Student: The target is the bacterial large ribosomal subunit protein uL22, with this sequence: MESRATAKFMRVSPRKTRLVARNIDGLPVEDAMNLLRFTPNKPAGVLYDVLRSALANAQQMPGVDVDAMVVKQVVVNEGPSWKRFLPRAQGRATRIKKRTSHITVILAEGQE

The starting design is a 77-residue minibinder: DIERYKGQIRGLFAEKRPYVRQINAYLAALSDDPGDMTPEQVYIEAEIIRLYKIQLPIVLKIMAVQRKLERAERAAQ

Where does it sit on the target?

Tutor: Binder helix 1 runs past target F38, P40 and K16. The loop after it meets target S13 and the positively charged R15, K16 and R99. Helix 2 lies across a largely helical surface that includes target L19, V20, N23 and F38. All structures and changes in binding here are computed predictions, unconfirmed by measurement. Each mutant is built on the best design so far, called the reference, and compared with it.

Student: What happens with S31D, E45F, I49Y and Q55L in the binder?

Tutor: The S31 backbone hydrogen-bonds to target R15, while E45 forms a salt bridge with that arginine and touches target L19. I49 rests on target L19 and R22, and Q55 grazes target F38 and T39. Binding is expected to stay about the same, so the reference stands. Position 31 loses its contact, but F45 lies against target R15 and L19, Y49 against R22, and L55 against T39. New packing may offset the lost polar bonds.

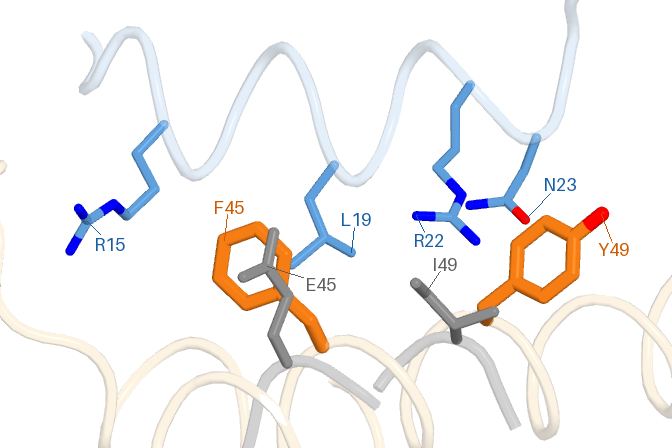
Binder E45F and I49Y near target R15, L19, R22 and N23, with old side chains gray, new ones orange and target residues blue. Here and below, any dashes link polar atoms that lie close in one sampled model; the discussion ignores those that don't recur across predictions.

Student: How about A28S, D33N, I48K and Q55M?

Tutor: Binder D33 pairs with target R99 and bonds through its backbone to R15, and I48 covers target L19. A28 and Q55 make only glancing contacts. This set is expected to hurt badly and is dropped. The mutant cannot be placed reliably on the target. Putting a charge against a leucine while removing a salt bridge could be responsible, though no mutation is isolated.

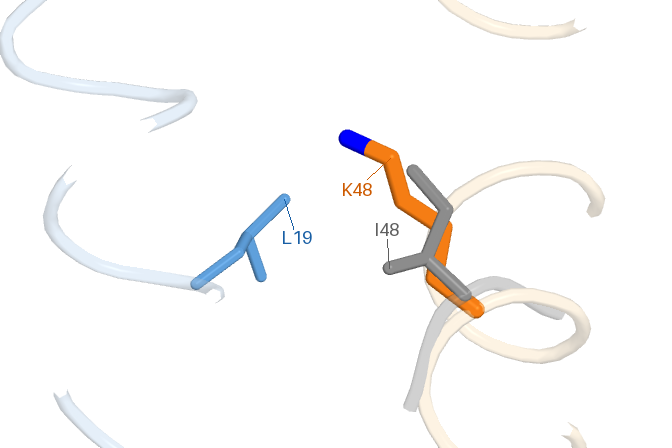
Binder I48K laid onto the reference pose, beside target L19.

Student: And L30S, S31R, Y52R and V59A?

Tutor: L30 leans on target R15 and K16, S31 has its backbone bond to R15, and V59 touches target F38. Y52 sits among target V20, N23 and T39 and hydrogen-bonds to N41. These mutations are also expected to hurt greatly, and no dependable pose emerges. Shrinking two nonpolar side chains and adding arginines near a positive surface are both plausible causes.

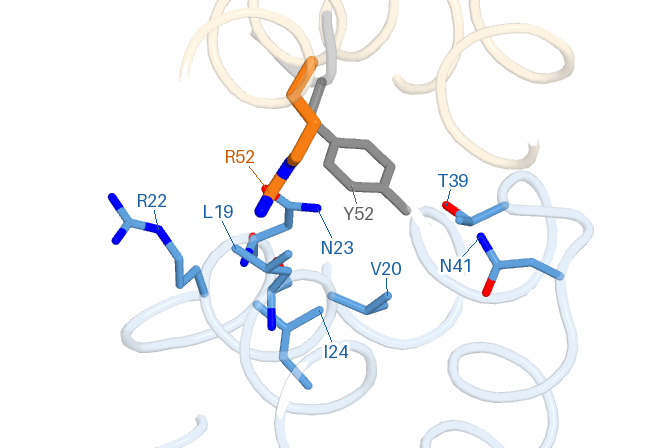
Binder Y52R laid onto the reference pose, with target L19, V20, R22, N23, I24, T39 and N41.

Student: What does P57K do alone?

Tutor: P57 lies in binder helix 2 and has no lasting contact with the target. The mutation is expected to help greatly, and this mutant becomes the reference. K57 makes no lasting contact either, but its neighbours gain some: Y52 reaches target L19, Q55 hydrogen-bonds to target T39, and V59 meets target L35. Proline lacks the backbone NH that a helix uses for hydrogen bonding, so replacing it probably lets helix 2 settle more closely against the target.

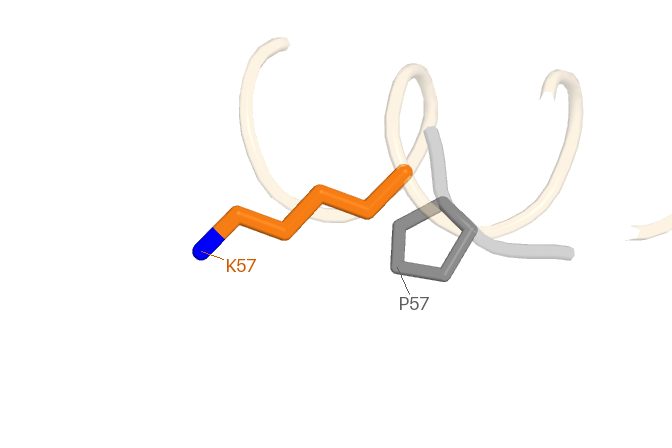
Binder P57K, with no target residue close enough to draw.

Student: With K57 in place, what about L27A, D32G, D36L and V59L?

Tutor: Binder L27 lies against target K16 and N41, with a backbone bond to K16. D32 forms a salt bridge with that lysine and bonds to target S13 and R99. The D36 backbone holds target R15, and V59 touches target L35 and F38. The combination is expected to hurt severely and is discarded. Its pose is too uncertain to read, but stripping the side chains around target K16 is a reasonable suspect.

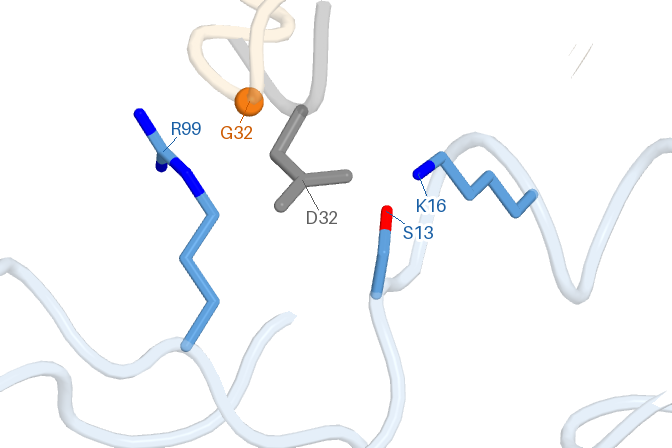
Binder D32G laid onto the reference pose, near target S13, K16 and R99.

Student: What comes of P34E, M37Q, I49N and Q55A?

Tutor: In the binder loop, P34 brushes target R15 and R99, and M37 brushes R15. I49 rests on target L19 and R22, and Q55 bonds to target T39. Together the mutations are expected to help, so all four join K57 in the new reference. E34 lies against target R15 and forms a salt bridge with R18, while N49 hydrogen-bonds to target N23. Q37 and A55 hardly touch the target. The new polar pairings may outweigh the lost T39 bond, but the credit cannot be divided.

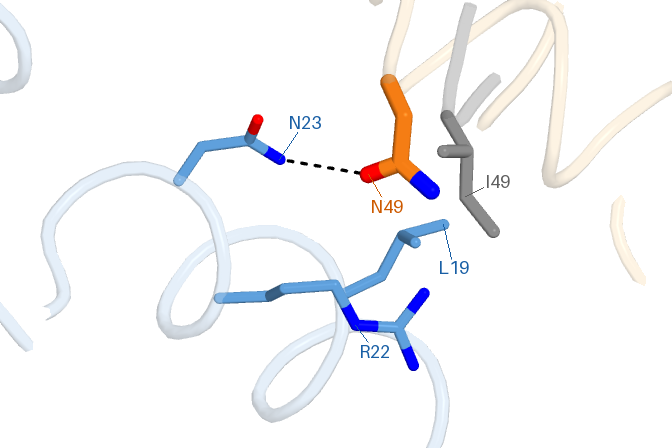
Binder I49N beside target L19, R22 and N23.

Student: Does A28Y change anything?

Tutor: A28, in binder helix 1, only skims target K16. Little change in binding is expected, and the reference keeps alanine. Tyrosine skims the same lysine, so its extra bulk apparently finds nothing to grip.

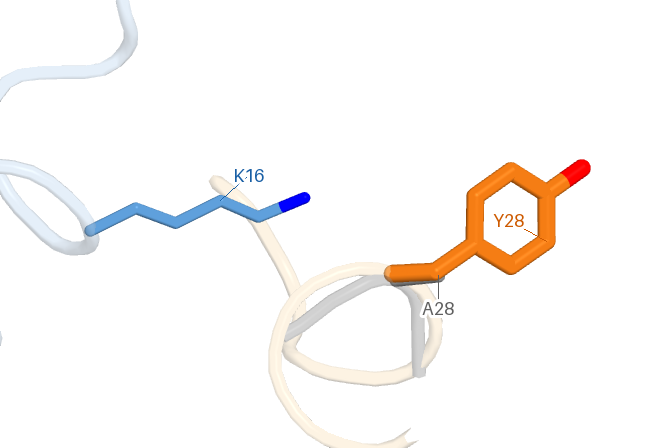
Binder A28Y near target K16.

Student: What about L27E, D36Q, L60H and I62Q?

Tutor: Binder L27 contacts target K16 and N41, and the D36 backbone bonds to target R15. L60 touches target D31, and I62 grazes target F38. This mutant is expected to hurt binding a great deal. Yet E27 and Q36 keep their backbone bonds, E27 bonds to target N41, and H60 bonds to target D31. Gone are the leucine's packing at position 27 and the bond from binder N24 to target P40. Those losses may matter more than the added hydrogen bonds.

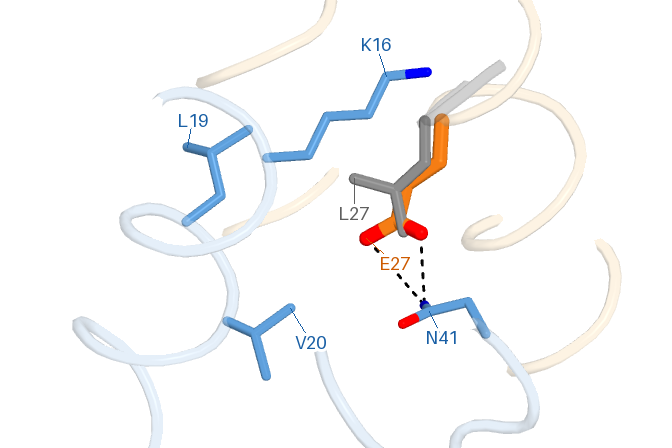
Binder L27E among target K16, L19, V20 and N41.

Student: And L27K by itself?

Tutor: That replaces the same leucine against target K16 and N41. It is expected to hurt heavily, leaving no trustworthy pose. Repulsion from target K16 could contribute, but the mutants carrying alanine or glutamate here also fare poorly, albeit with other mutations. A need for nonpolar bulk would fit all three.

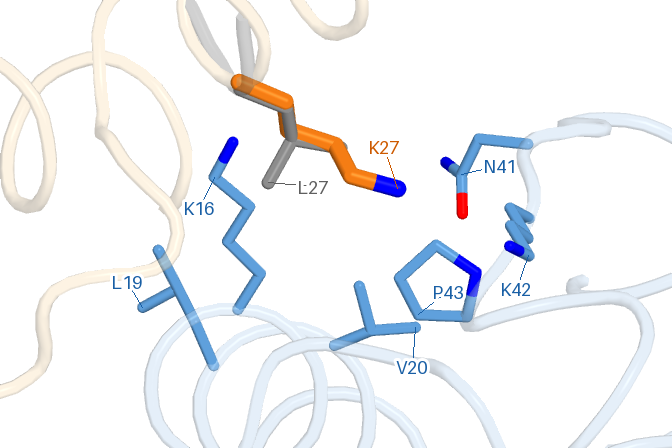
Binder L27K laid onto the reference pose, with target K16, L19, V20, N41, K42 and P43.

Student: How does N24M fare?

Tutor: Binder N24 hydrogen-bonds to the backbone of target P40 and to N41. Methionine is expected to hurt. It only brushes those residues, and probably cannot stand in for an amide that both donates and accepts hydrogen bonds.

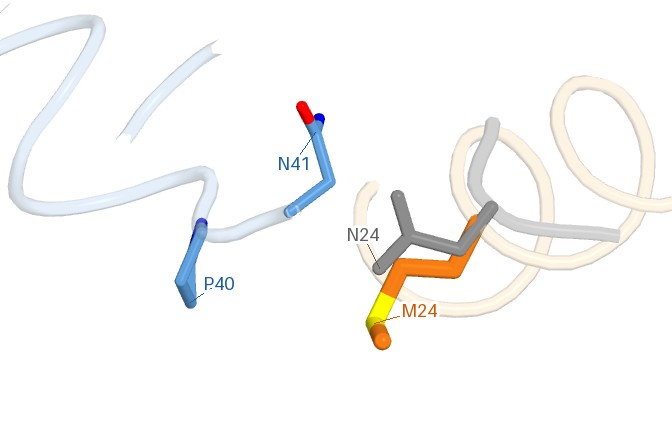
Binder N24M beside target P40 and N41.

Student: What about D33G in the loop?

Tutor: In this reference, D33 bonds to target R15 through its backbone. The swap is expected to hurt. G33 scarcely reaches R15, and binder D36 loses its backbone bond to that arginine, although S31 gains a bond there. Glycine's flexibility may loosen the loop, so even a backbone contact can depend on the side chain.

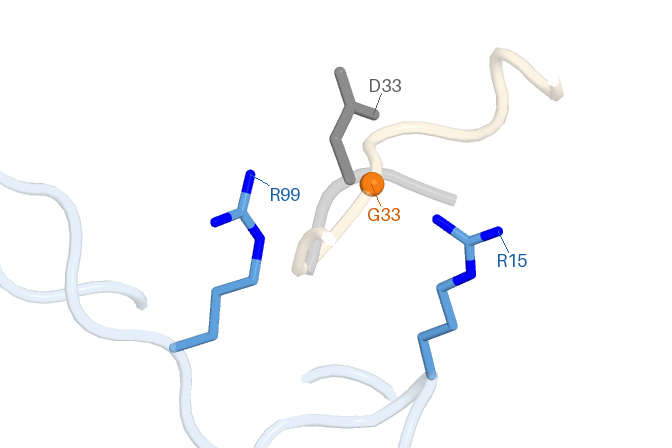
Binder D33G near target R15 and R99.

Student: And L56M in helix 2?

Tutor: L56 nestles against target L27 and L35. This mutation is expected to hurt as well. M56 keeps target L35 but trades L27 for N23. Despite some gains elsewhere, binder N49 loses its bond to N23 and Y52 leaves L35. The longer, unbranched chain may crowd its neighbours.

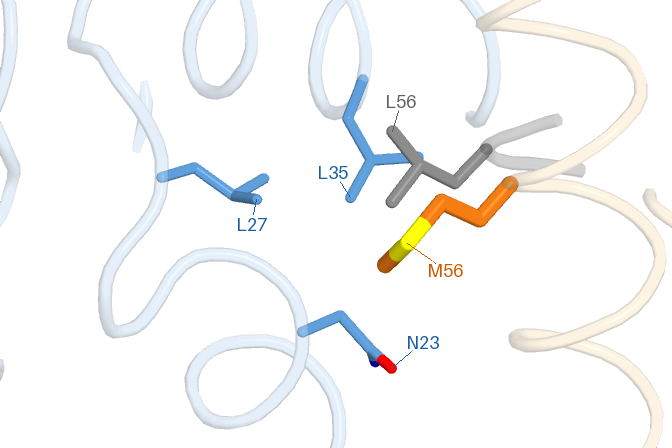
Binder L56M with target N23, L27 and L35.

Student: What happens with Y52W?

Tutor: Y52 fits among target V20, N23 and L35 and hydrogen-bonds to N41. Tryptophan is expected to hurt sharply. It touches target V20, N23 and T39, but the N41 bond disappears, as does the bond from binder N49 to target N23. Tyrosine's size and hydroxyl probably both matter, which also fits the earlier mutant containing Y52R.

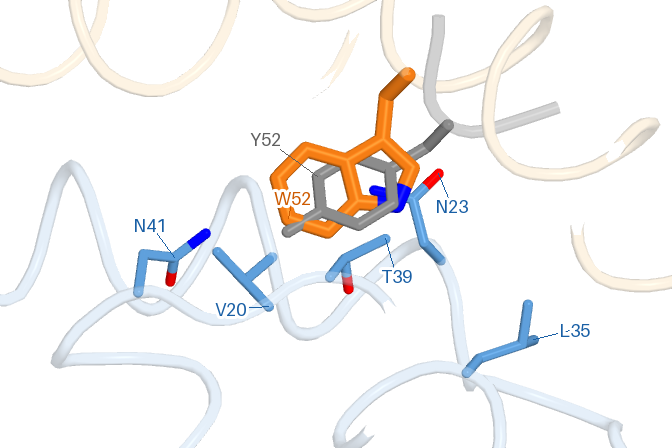
Binder Y52W among target V20, N23, L35, T39 and N41.

Student: What if Q37M restores the original residue?

Tutor: Binder Q37 has just a faint contact with target R15. The reversal is expected neither to help nor to hurt appreciably, so glutamine stays. Methionine's contact is equally faint, and the result suggests that M37Q contributes little to the earlier group's gain.

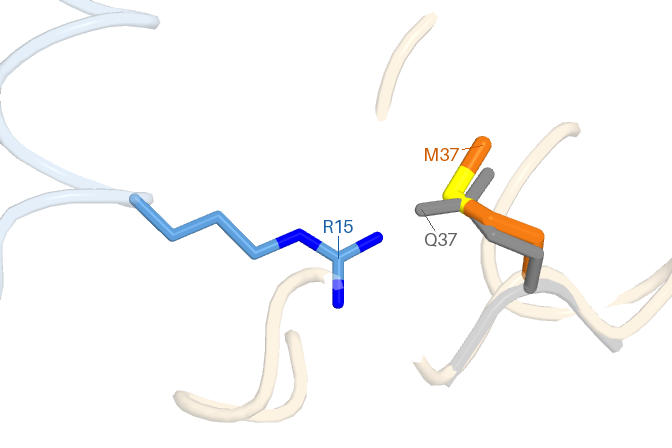
Binder Q37M near target R15.

Student: How about D32I, L56V, V59G and R67K?

Tutor: D32 bonds to target S13, touches R99 and pairs with K16. L56 meets target L27 and L35, V59 covers target N34, L35 and F38, and R67 pairs with target E30. The set is expected to hurt. I32 contacts target S13, K97 and R99, and V56 meets target N23 and L35. However, both salt bridges vanish and G59 makes almost no contact. Lost charge pairing and thinner packing could each contribute.

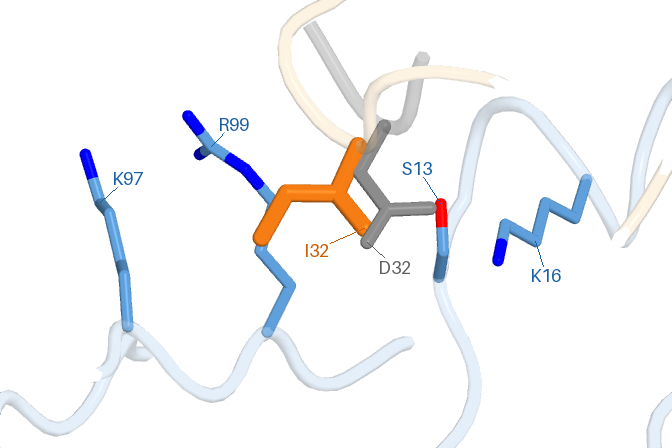
Binder D32I with target S13, K16, K97 and R99.

Student: What does F13E do?

Tutor: Binder F13 rests against target F38. Predicted binding is essentially unchanged, and the reference stays. E13 hardly reaches F38, so this ring contact seems dispensable, perhaps because binder K16 and V59 also cover that residue.

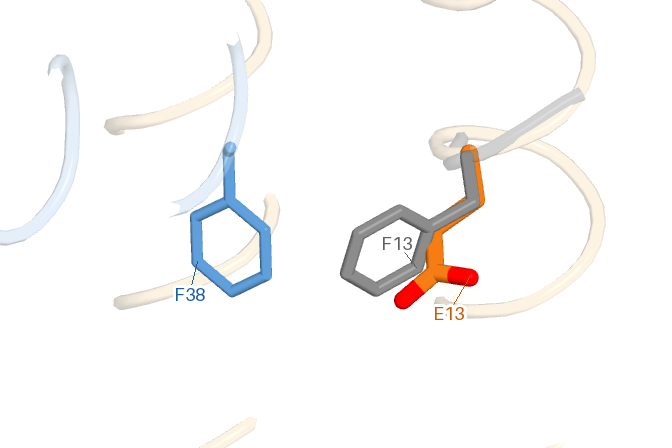
Binder F13E beside target F38.

Student: And V20A in the binder?

Tutor: That valine, in helix 1, sits on target T39. Trimming it is expected to hurt. A20 touches target P40 instead, and helix 2 is affected too: N49 loses target N23, L56 loses target L27, and Y52 trades target L35 for L19. Valine may help seat both helices.

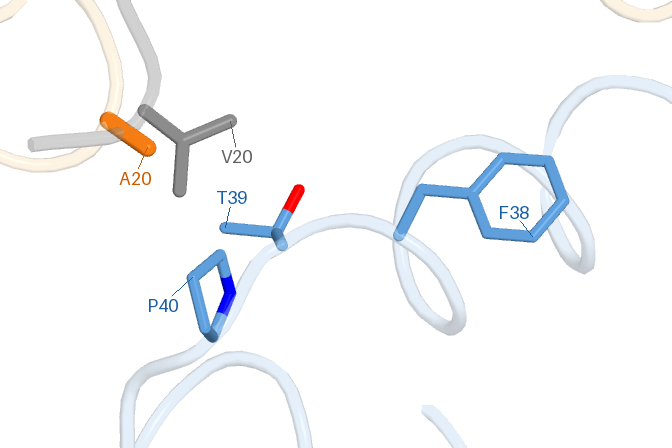
Binder V20A near target F38, T39 and P40.

Student: Which design is best overall?

Tutor: The one carrying P34E, M37Q, I49N, Q55A and P57K. Together these are expected to help greatly relative to the start, and the interface is predicted with confidence. Its sequence is: DIERYKGQIRGLFAEKRPYVRQINAYLAALSDDEGDQTPEQVYIEAEINRLYKIALKIVLKIMAVQRKLERAERAAQ

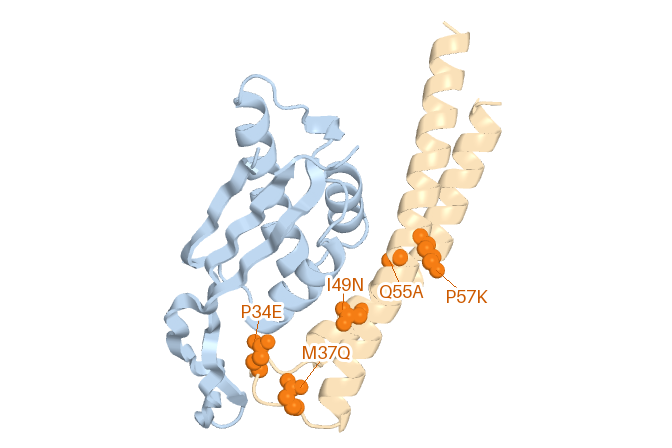
The final complex, with the target pale blue, the binder pale orange and side chains that differ from the start as orange spheres.

Student: So what does this target want from a binder?

Tutor: The predictions favor a helix 2 without proline at position 57, the clearest gain from a single mutation. They favor well-fitted nonpolar side chains: binder V20 on target T39, binder L27 against target K16, and binder L56 on target L27 and L35, probably supported by V59. Specific hydrogen bonds matter too, from binder N24 to target P40 and N41, and from a snugly packed Y52 to target N41.

An acidic binder loop appears to suit the positive patch, with D32 facing target K16, E34 facing R18, and the backbone around D33 holding R15. Binder N49 offers an amide to target N23. The support for D32, E34, N49 and V59 comes only from grouped mutations.

Binder positions 13, 28 and 37 tolerate the single substitutions tried. The predictions argue against a charge at 27, glycine at 33, alanine at 20, methionine at 24 or 56, and tryptophan at 52.